# Side-chain swaps in a nanobody against an Acidobacteriota transporter

The surface that the nanobody covered, on a transporter from an Acidobacteriota bacterium, consisted of strands bearing tyrosines and aspartates, bordered by loops rich in glycine and polar residues. All structures and binding outcomes described here came from computation, and none was measured.

Target sequence: MITKASFSVCVLVLAFSGAAFSQTTIFNIPAADTLQKSSVNVEADFLTHPVSYRNGGYQTYGYRLAYGVTSKTEIGSNFYLTWDGHHSVADIEFSFKREIYRNEKHGVLSSIGVTAFVPLRPATGDRTAFMVYGNAAKTIKKTGGTQLTGGVYHVFRGDRNFGTRTGALFAFVQPIRKRLTGVIDWFSGDNRFGYLSTGFTFYVTKRQYLTAGYSFGNSGRGNNALAVYYGIIY

Starting nanobody: QVQLQESGGGLVQAGGSLRLSCAASGTTLSPYSVGWYRQAPGKERELVAGITSGGSTNYADSVKSRFTISRDNAKNTVYLQMNSLKPEDTAVYYCAALGGPRVSFAYWGQGTQVTVSS

Computed backbone of the complex, before any changes:
């Protein structure tokens, strides 16, 4: 006798285990997870510095596309268009991530990767920058599946006035309820990455998520941003 | 809208000094790295001096020890002090503010001419 209760239990286990869906980025930092082979992540991004344009406000619209080439290798491409009330600015990113270690028994994994940041304007002074990174994550079952991520990054090329070139990255991901996860991440440094971000991810379905939060600049709050991301993994 | 306005350029004799200013409106410069760039006729634009939001500086080898970049966040302004000027320093000088969360942002000024005569 297969009952509705038996089906509900299977759905709950899958929904709880569905927290194992890999996201390519936590909030702003690369996750240590990679997409499964042949899996695709499509995400729409909105960011704003929510003040008037006269006071330096802007909106950024973008998308992220990522693809699992193998069970351990992921590539991606991101596009962003920013409007500041007078000018538009466009950027494209290309990424590569490779899993280099996994211990499922202890909930540990590690990856390395590179992202190319390509400004699409022809202006001098804006040059392609490359960020290389290595990270590791630990999932702690005793706290409901808390994931801690730590790593280092280095930027080479790009404008000579980029700022900090070597720094750390950190993330804290806490399942709060079955469909709700708290996220915090951070890039160290005095550069364009240098933000502490905090927010929540809501899992609309097994394959759809919505993340909303706020980024605080390391060097002050003059360019803080509200962000909303909506994504699908299939 | 964000605007960067350069000032302080002009004609100067070799060995002289100039001080360039880059004043911003429509944003606060404090979270940005700001650089001074120059472009001579027929040449590519090059970074002359840069200062991060945290105050770290860097200079092109050709101007090291002669030029000094500084920022005054209270005045929303970045300065370039140019001493011991040479005819090869003749160029249009631009300031630019670079950086932003998750995406590359760049704001450029319109430039100010510096001419160094012998």
């Amino acid at each position: 006798m297969i009952t509705k209760a038996s089906f509900s239990v299977c759905v709950l286990v899958l929904a709880f285990s569905g927290a194992a869906f890999s996201q390519t980025t936590i909030f702003n930092i690369p996750a240590a997870d990679t997409l499964q082979k042949s899996s695709v992540n499509v995400e729409a991004d909105f960011l704003t510095h929510p003040v008037s344009y006269r006071n330096g406000g802007y909106q950024t619209y973008g998308y992220r596309l990522a693809y699992g080439v193998t069970s351990k290798t992921e590539i991606g491409s991101n596009f962003y268009l920013t409007w500041d009330g007078h000018h538009s600015v466009a950027d494209i990113e290309f990424s590569f991530k490779r899993e280099i270690y996994r211990n499922e028994k202890h909930g540990v994994l590690s990856s390395i990767g590179v992202t190319a940041f390509v400004p699409l304007r022809p202006a001098t002074g804006d040059r392609t920058a490359f960020m290389v990174y290595g990270n590791a994550a630990k999932t702690i079952k005793k706290t409901g599946g808390t994931q801690l991520t730590g790593g280092v990054y280095h930027v080479f090329r790009g404008d000579r006035n980029f700022g900090t070139r070597t720094g750390a990255l950190f993330a804290f991901v806490q399942p709060i309820r079955k469909r709700l996860t708290g996220v915090i991440d951070w890039f160290s440094g005095d550069n364009r990455f240098g933000y502490l971000s905090t927010g929540f991810t809501f899992y609309v379905t097994k394959r759809q998520y919505l993340t909303a939060g706020y980024s605080f600049g390391n060097s002050g709050r003059g360019n803080n941003a509200l962000a909303v991301y909506y994504g699908i993994i299939y | 809208q964000v605007q960067l306005q350069e000032s302080g350029g002009g004609l100067v004799q070799a060995g002289g000094s100039l001080r360039l200013s880059c004043a911003a409106s429509g944003t606060t410069l404090s979270p940005y790295s700001v650089g001074w760039y120059r472009q001579a006729p027929g040449k590519e634009r090059e970074l002359v001096a840069g200062i991060t939001s945290g105050g770290s500086t860097n200079y092109a080898d050709s101007v090291k020890s002669r030029f000094t970049i500084s920022r005054d966040n209270a005045k929303n302004t970045v300065y370039l002090q140019m001493n011991s000027l040479k005819p090869e320093d003749t160029a249009v000088y631009y300031c630019a503010a670079l950086g932003g969360p998750r995406v590359s942002f760049a704001y450029w000024g319109q430039g100010t001419q510096v001419t160094v005569s012998s």

Residues are numbered sequentially along each chain, without an antibody numbering scheme. At the start, the binder's CDR3 lay on the strands, with Arg102 forming a salt bridge to target Asp45, while CDR1 and CDR2 met the loops around target Asn161, Asp190 and Asn223. Each round altered the running best and was compared with it, and swaps were carried forward only if the prediction improved.

## 1. Binder positions 29 and 98

With phenylalanine in place of Leu29 and arginine in place of Leu98, predicted binding held steady. Neither residue at CDR1 position 29 made lasting contact. In CDR3, Leu98 had rested against target Asp159, whereas arginine formed a salt bridge with target Asp126 and a hydrogen bond to the Thr124 backbone. Binder Phe105 meanwhile left target Thr82, and the starting design remained the running best.

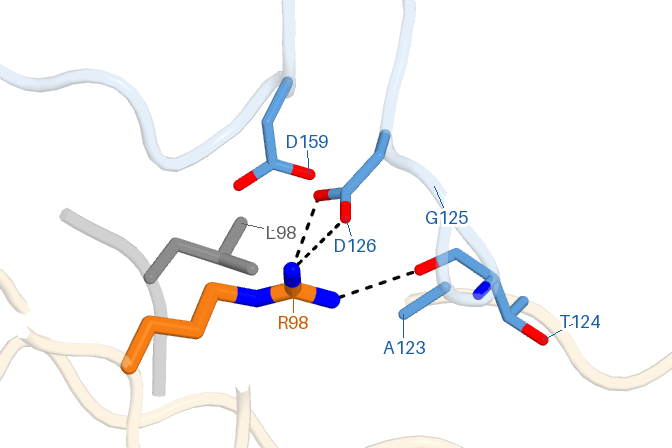
Arginine in place of Leu98 near target Thr124, Asp126 and Asp159, with the old side chain gray, the new one orange and target residues blue. In every panel, a dashed line is a polar contact in that particular model; only those that persist from model to model count as bonds in the text.

## 2. Binder positions 35 and 52

With leucine in place of Gly35 and tyrosine in place of Thr52, the modelled grip was worse. Gly35 in CDR1 had grazed target Asn161, and Thr52 in CDR2 had hydrogen-bonded to target Asp190. The variant could not be placed reliably, and either larger side chain may have crowded these loops.

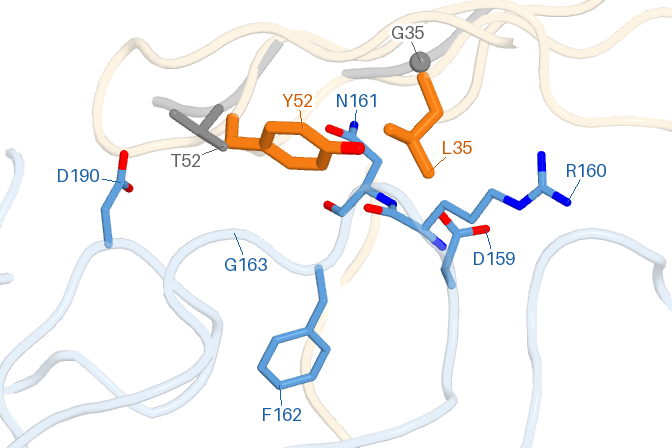
Tyrosine in place of Thr52 and leucine in place of Gly35, laid onto the earlier pose near target Asn161 and Asp190.

## 3. Binder positions 35 and 50

Following the introduction of serine in place of Gly35 and histidine in place of Gly50, the binder was expected to bind far less tightly. Both glycines had lain at the edge of target Asn161, and no dependable pose emerged without them. Their small size may have left room for that loop.

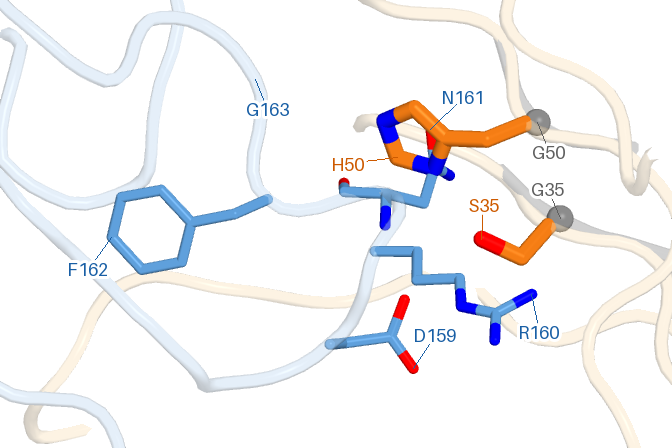
Histidine in place of Gly50 and serine in place of Gly35, laid onto the earlier pose near target Arg160 and Asn161.

## 4. Binder positions 53 and 54

Threonine in place of Ser53, together with isoleucine in place of Gly54, destabilized the predicted complex. Both original CDR2 residues had hydrogen-bonded to target Asp190 through their backbones, and serine through its hydroxyl too. The variant's placement was uncertain, but branching close to the backbone could have disturbed this turn.

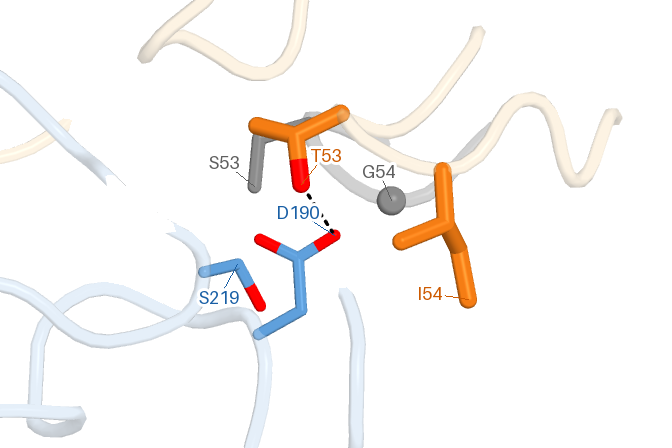
Threonine in place of Ser53 and isoleucine in place of Gly54, near target Asp190 and Ser219.

## 5. Binder positions 50 and 103

The computed verdict on asparagine in place of Gly50 and glutamine in place of Val103 was weaker binding. Gly50 had skimmed target Asn161, while Val103 in CDR3 had nestled against target Thr60 and Tyr80. No trustworthy pose resulted, so crowding at the loop and a polar amide on the strands were both possible causes.

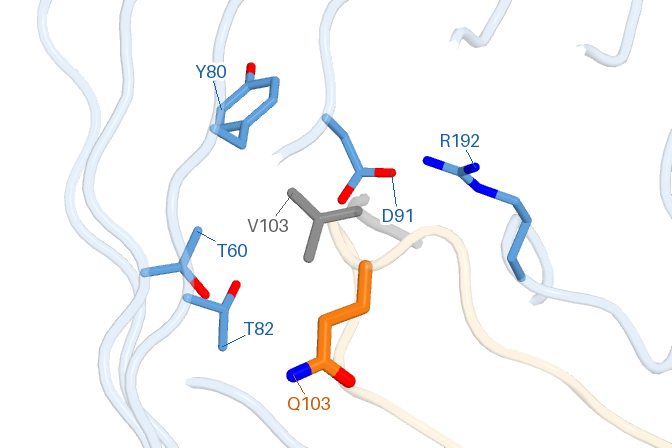
Glutamine in place of Val103, near target Thr60, Tyr80 and Thr82.

## 6. Binder positions 32 and 102

With leucine in place of Tyr32 and lysine in place of Arg102, the predicted hold on the target loosened. Position 32 lost its faint contact with target Asn223. Lysine still lay against target Leu47 and Tyr80, but lacked arginine's salt bridge to Asp45 and hydrogen bonds to Tyr80 and Tyr229. Positive charge alone apparently could not replace the broad guanidinium group, although the leucine may also have contributed.

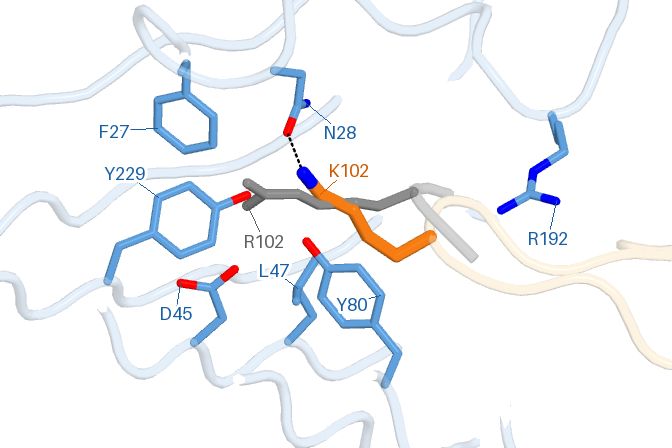
Lysine in place of Arg102, near target Asp45, Leu47, Tyr80 and Tyr229.

## 7. Binder position 53

Given arginine in place of Ser53, the binder was predicted to bind more tightly. Serine's hydrogen bonds to target Asp190 gave way to packing against target Ser219. The longer side chain may have helped by reaching this neighbouring loop, and the variant became the running best.

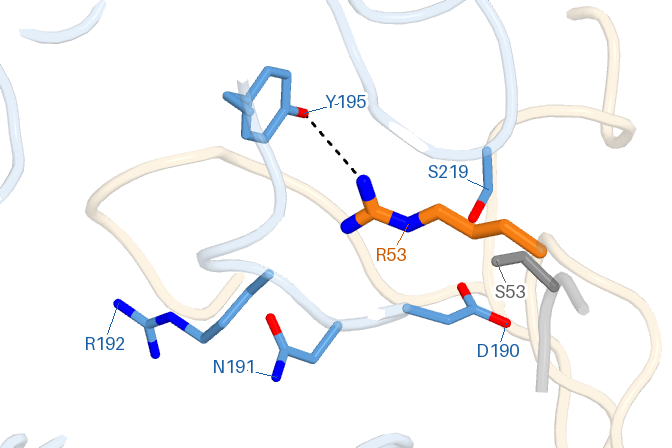
Arginine in place of Ser53, near target Asp190 and Ser219.

## 8. Binder positions 27 and 53

Leucine in place of Thr27, with threonine in place of Arg53, greatly destabilized the modelled complex. Position 27 lost its light contact with target Arg54 and Gly56. Thr53 only brushed target Asp190 and Ser219, and binder Leu98 came away from target Asp159. The result fitted a need for reach at position 53, without isolating it.

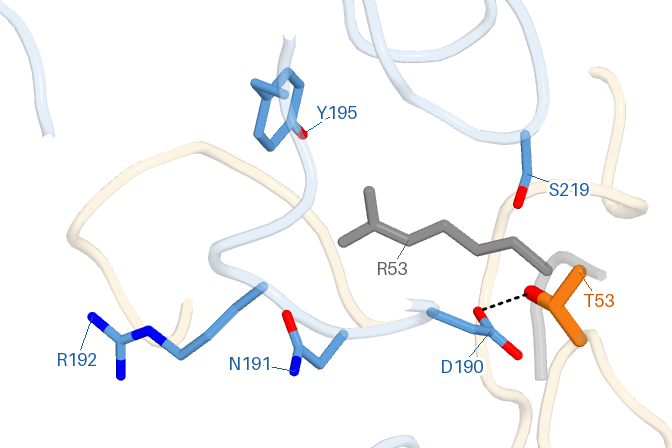
Threonine in place of Arg53, near target Asp190 and Ser219.

## 9. Binder position 54

For valine in place of Gly54, the verdict was a steep fall in predicted binding. The glycine backbone had hydrogen-bonded to target Asp190, and the variant found no reliable pose. Together with the isoleucine of round 4, this suggested that the turn needed glycine's small size or backbone freedom.

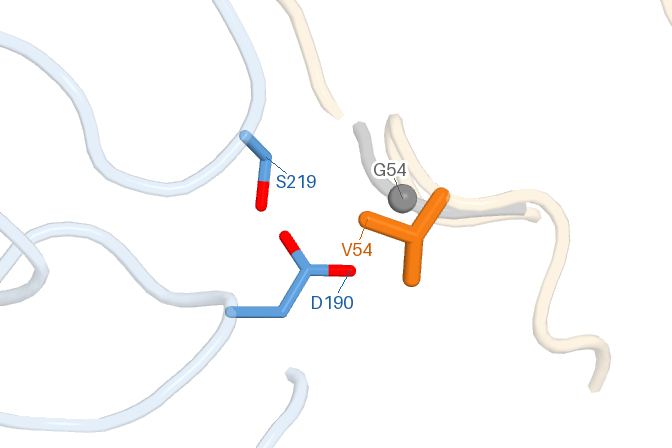
Valine in place of Gly54, laid onto the earlier pose near target Asp190 and Ser219.

## 10. Binder positions 28 and 98

With isoleucine in place of Thr28 and arginine in place of Leu98, the computed grip improved, and both swaps were kept. Ile28 settled against target Asn55, where threonine had made no lasting contact. Arg98 retained leucine's packing on target Asp159 and formed salt bridges with both Asp126 and Asp159. Its reach to Asp159 might explain the difference from round 1, but the accompanying swap and position 53 also differed.

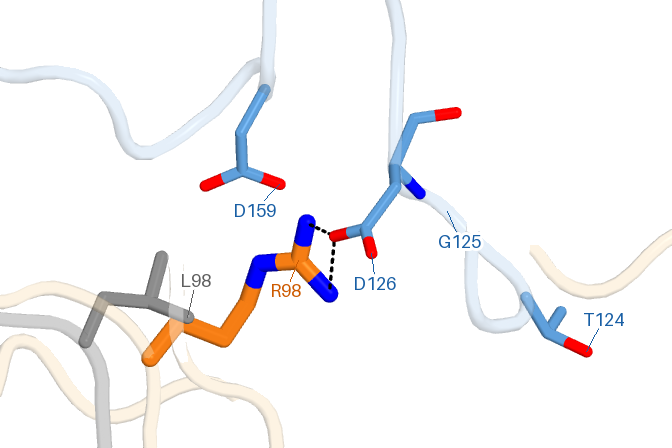
Arginine in place of Leu98, near target Asp126 and Asp159.

## 11. Binder positions 35 and 100

After leucine was put in place of Gly35 and alanine in place of Gly100, binding was expected to be much weaker. The glycines had made only marginal contacts, whereas Leu35 pressed on target Asn161 and Ala100 in CDR3 on target Tyr58. However, hydrogen bonds from binder Val34 to target Asn161 and binder Tyr37 to target Asp159 disappeared, suggesting that bulk at position 35 displaced this loop.

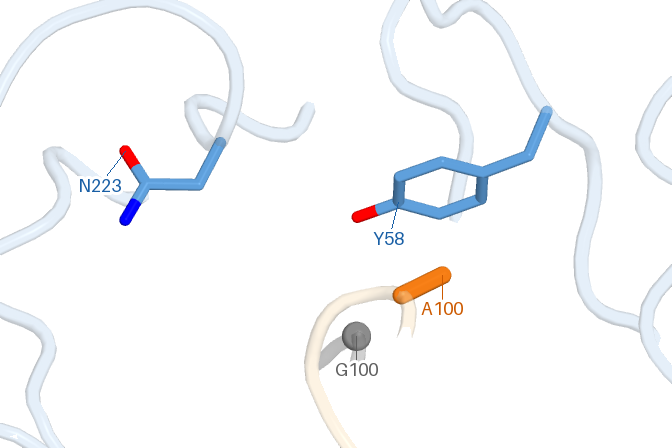
Alanine in place of Gly100, near target Tyr58 and Asn223.

## 12. Binder position 33

Arginine in place of Ser33 made the predicted complex less stable. Serine in CDR1 had scarcely met target Asn161, while arginine packed against it, hydrogen-bonded to its backbone and formed a salt bridge with target Asp159. Binder Arg98 lost its packing on that aspartate, so the arginines may have competed for it.

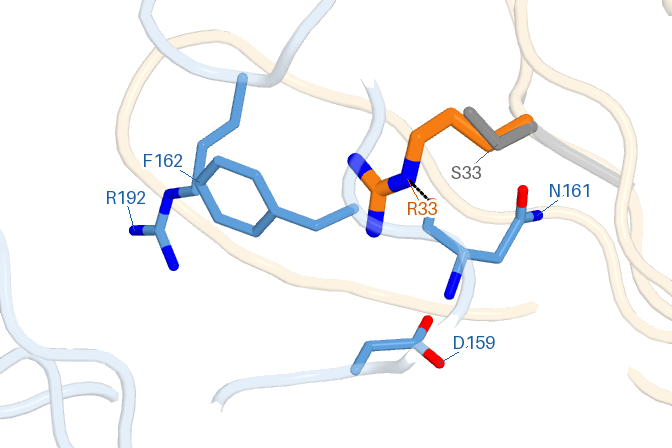
Arginine in place of Ser33, near target Asp159 and Asn161.

## 13. Binder positions 29 and 34

The verdict on phenylalanine in place of Leu29 and threonine in place of Val34 was improved predicted binding, and both were carried forward. Unlike leucine, Phe29 lightly touched target Asn55, Gly56 and Gly222, while Thr34 preserved the backbone hydrogen bond to target Asn161. Binder Ser30 and Tyr32 gained packing on target Gly222 and Asp190, respectively, although binder Thr52 lost its bond to Asp190. The benefit may therefore have come indirectly, from CDR1 resettling.

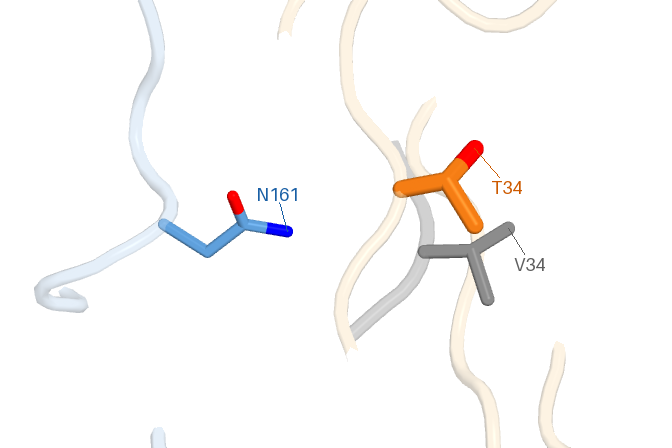
Threonine in place of Val34, beside target Asn161.

## 14. Binder positions 30 and 100

With alanine in place of Ser30 and leucine in place of Gly100, the binder was predicted to grip better, and this became the running best. Ala30 gave up serine's hydrogen bond to target Ser219 but kept the packing on Gly220 and Gly222 and the backbone bond to Asn223. Leu100 traded a backbone bond to target Tyr195 for packing on target Tyr58, and binder Arg102 regained contacts with target Leu47 and Tyr229. Covering an aromatic ring with a nonpolar side chain plausibly helped, though neither swap was tested alone.

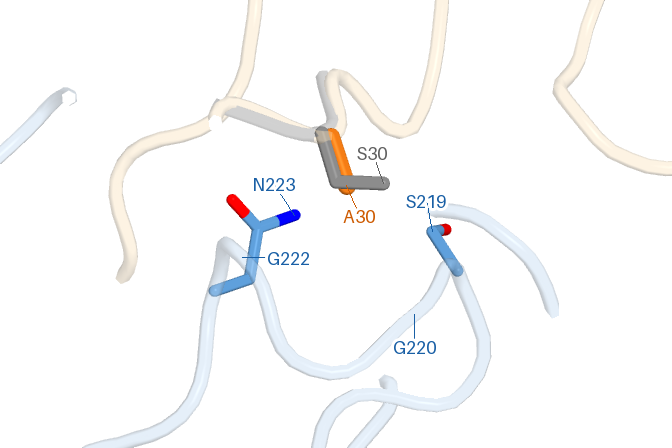
Alanine in place of Ser30, near target Ser219, Gly220, Gly222 and Asn223.

## 15. Binder position 104

With arginine in place of Ser104, the binder was expected to hold far less tightly. Serine in CDR3 had hydrogen-bonded to target Asp126 and, through its backbone, to Asp91. Arginine formed salt bridges with both, but that backbone bond vanished, and binder Ala30 lost contact with target Gly222 and Asn223. Accommodating the long side chain may have cost more than the charge pairing returned.

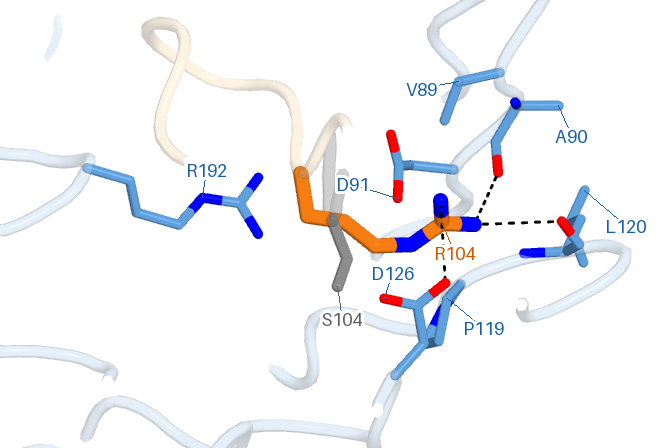
Arginine in place of Ser104, near target Asp91, Pro119 and Asp126.

## 16. Binder positions 35 and 98

Proline in place of Gly35 and serine in place of Arg98 sharply destabilized the computed complex. Proline pressed on target Asn161, which glycine had only grazed, and serine offered a hydrogen bond to target Asp159 instead of salt bridges to Asp126 and Asp159. The binder shifted, drawing its Ala30 away from target Gly222 and Asn223. Lost charge pairing and crowding could both have contributed.

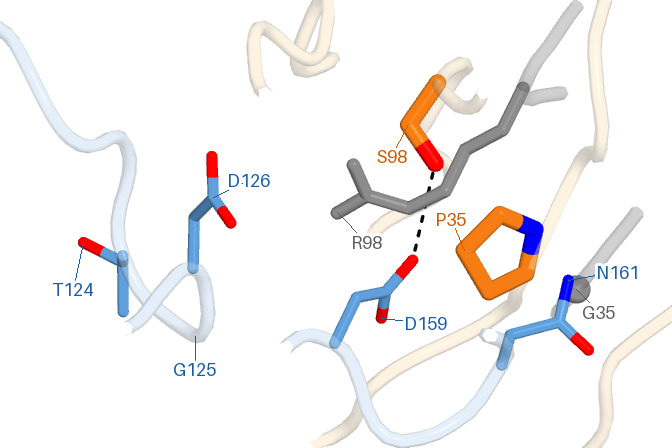
Serine in place of Arg98 and proline in place of Gly35, near target Asp126, Asp159 and Asn161.

## 17. Binder positions 29 and 100

The verdict on threonine in place of Phe29 and arginine in place of Leu100 was much poorer predicted binding. Thr29 kept only the faint contact with target Gly222. Arg100 still lay on target Tyr58 and added hydrogen bonds to target Gly56 and Asn223, but binder Val103 and Ser104 lost their packing on target Tyr80 and Pro119, respectively. The new polar contacts may have pulled CDR3 out of position, although the smaller residue at 29 could also have mattered.

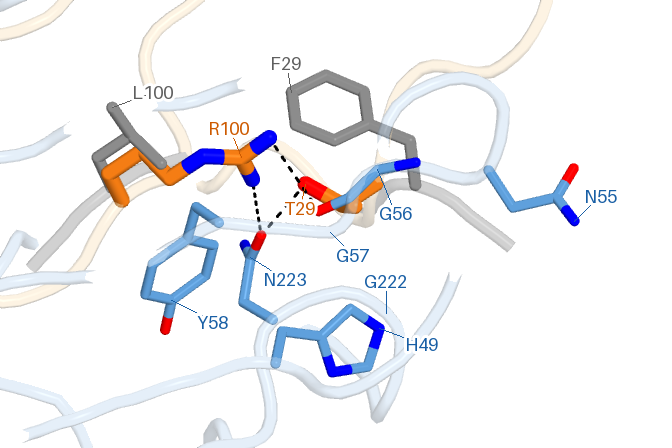
Arginine in place of Leu100 and threonine in place of Phe29, near target Gly56, Tyr58, Gly222 and Asn223.

## What the predictions favored against this target

The best design overall came from round 14 and carried Ile28, Phe29, Ala30, Thr34, Arg53, Arg98 and Leu100. Its interface was modelled with confidence, and its predicted binding was far better than at the start.

Final nanobody: QVQLQESGGGLVQAGGSLRLSCAASGTIFAPYSTGWYRQAPGKERELVAGITRGGSTNYADSVKSRFTISRDNAKNTVYLQMNSLKPEDTAVYYCAARGLPRVSFAYWGQGTQVTVSS

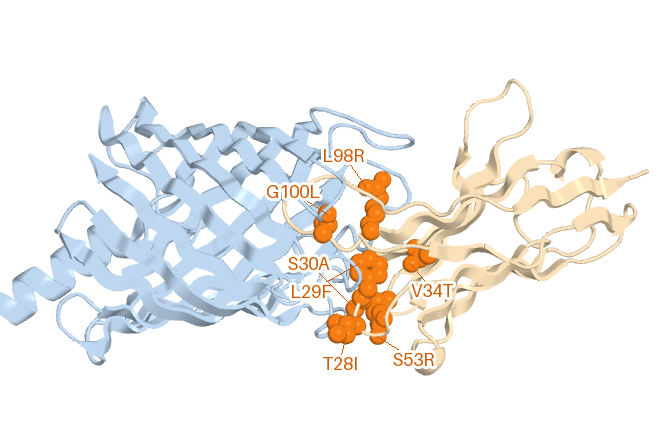
The whole final complex, with the target pale blue, the binder pale orange and side chains that differ from the start as orange spheres.

CDR3 carried the core of the interface. The predictions favored binder Arg98 between target Asp126 and Asp159, nonpolar Leu100 and Pro101 on target Tyr58, Arg102 hydrogen-bonding to target Tyr80 and Tyr229, Val103 on the strands, and a small Ser104 beside target Asp91. Around it, they favored binder Ile28 against target Asn55, a small residue at 30 against target Gly220 and Gly222, a long Arg53 reaching target Ser219, and Gly54 beside target Asp190. Only the preferences at 33, 53, 54 and 104 rested on single swaps.

The predictions argued against a branched side chain at binder position 54 and against arginine at 33 or 104, despite the salt bridges it formed. Less directly, they disfavored lysine at 102 and replacing the glycines at 35 and 50, which faced target Asn161. An added contact appeared worthwhile mainly when the surrounding loops could keep their hold.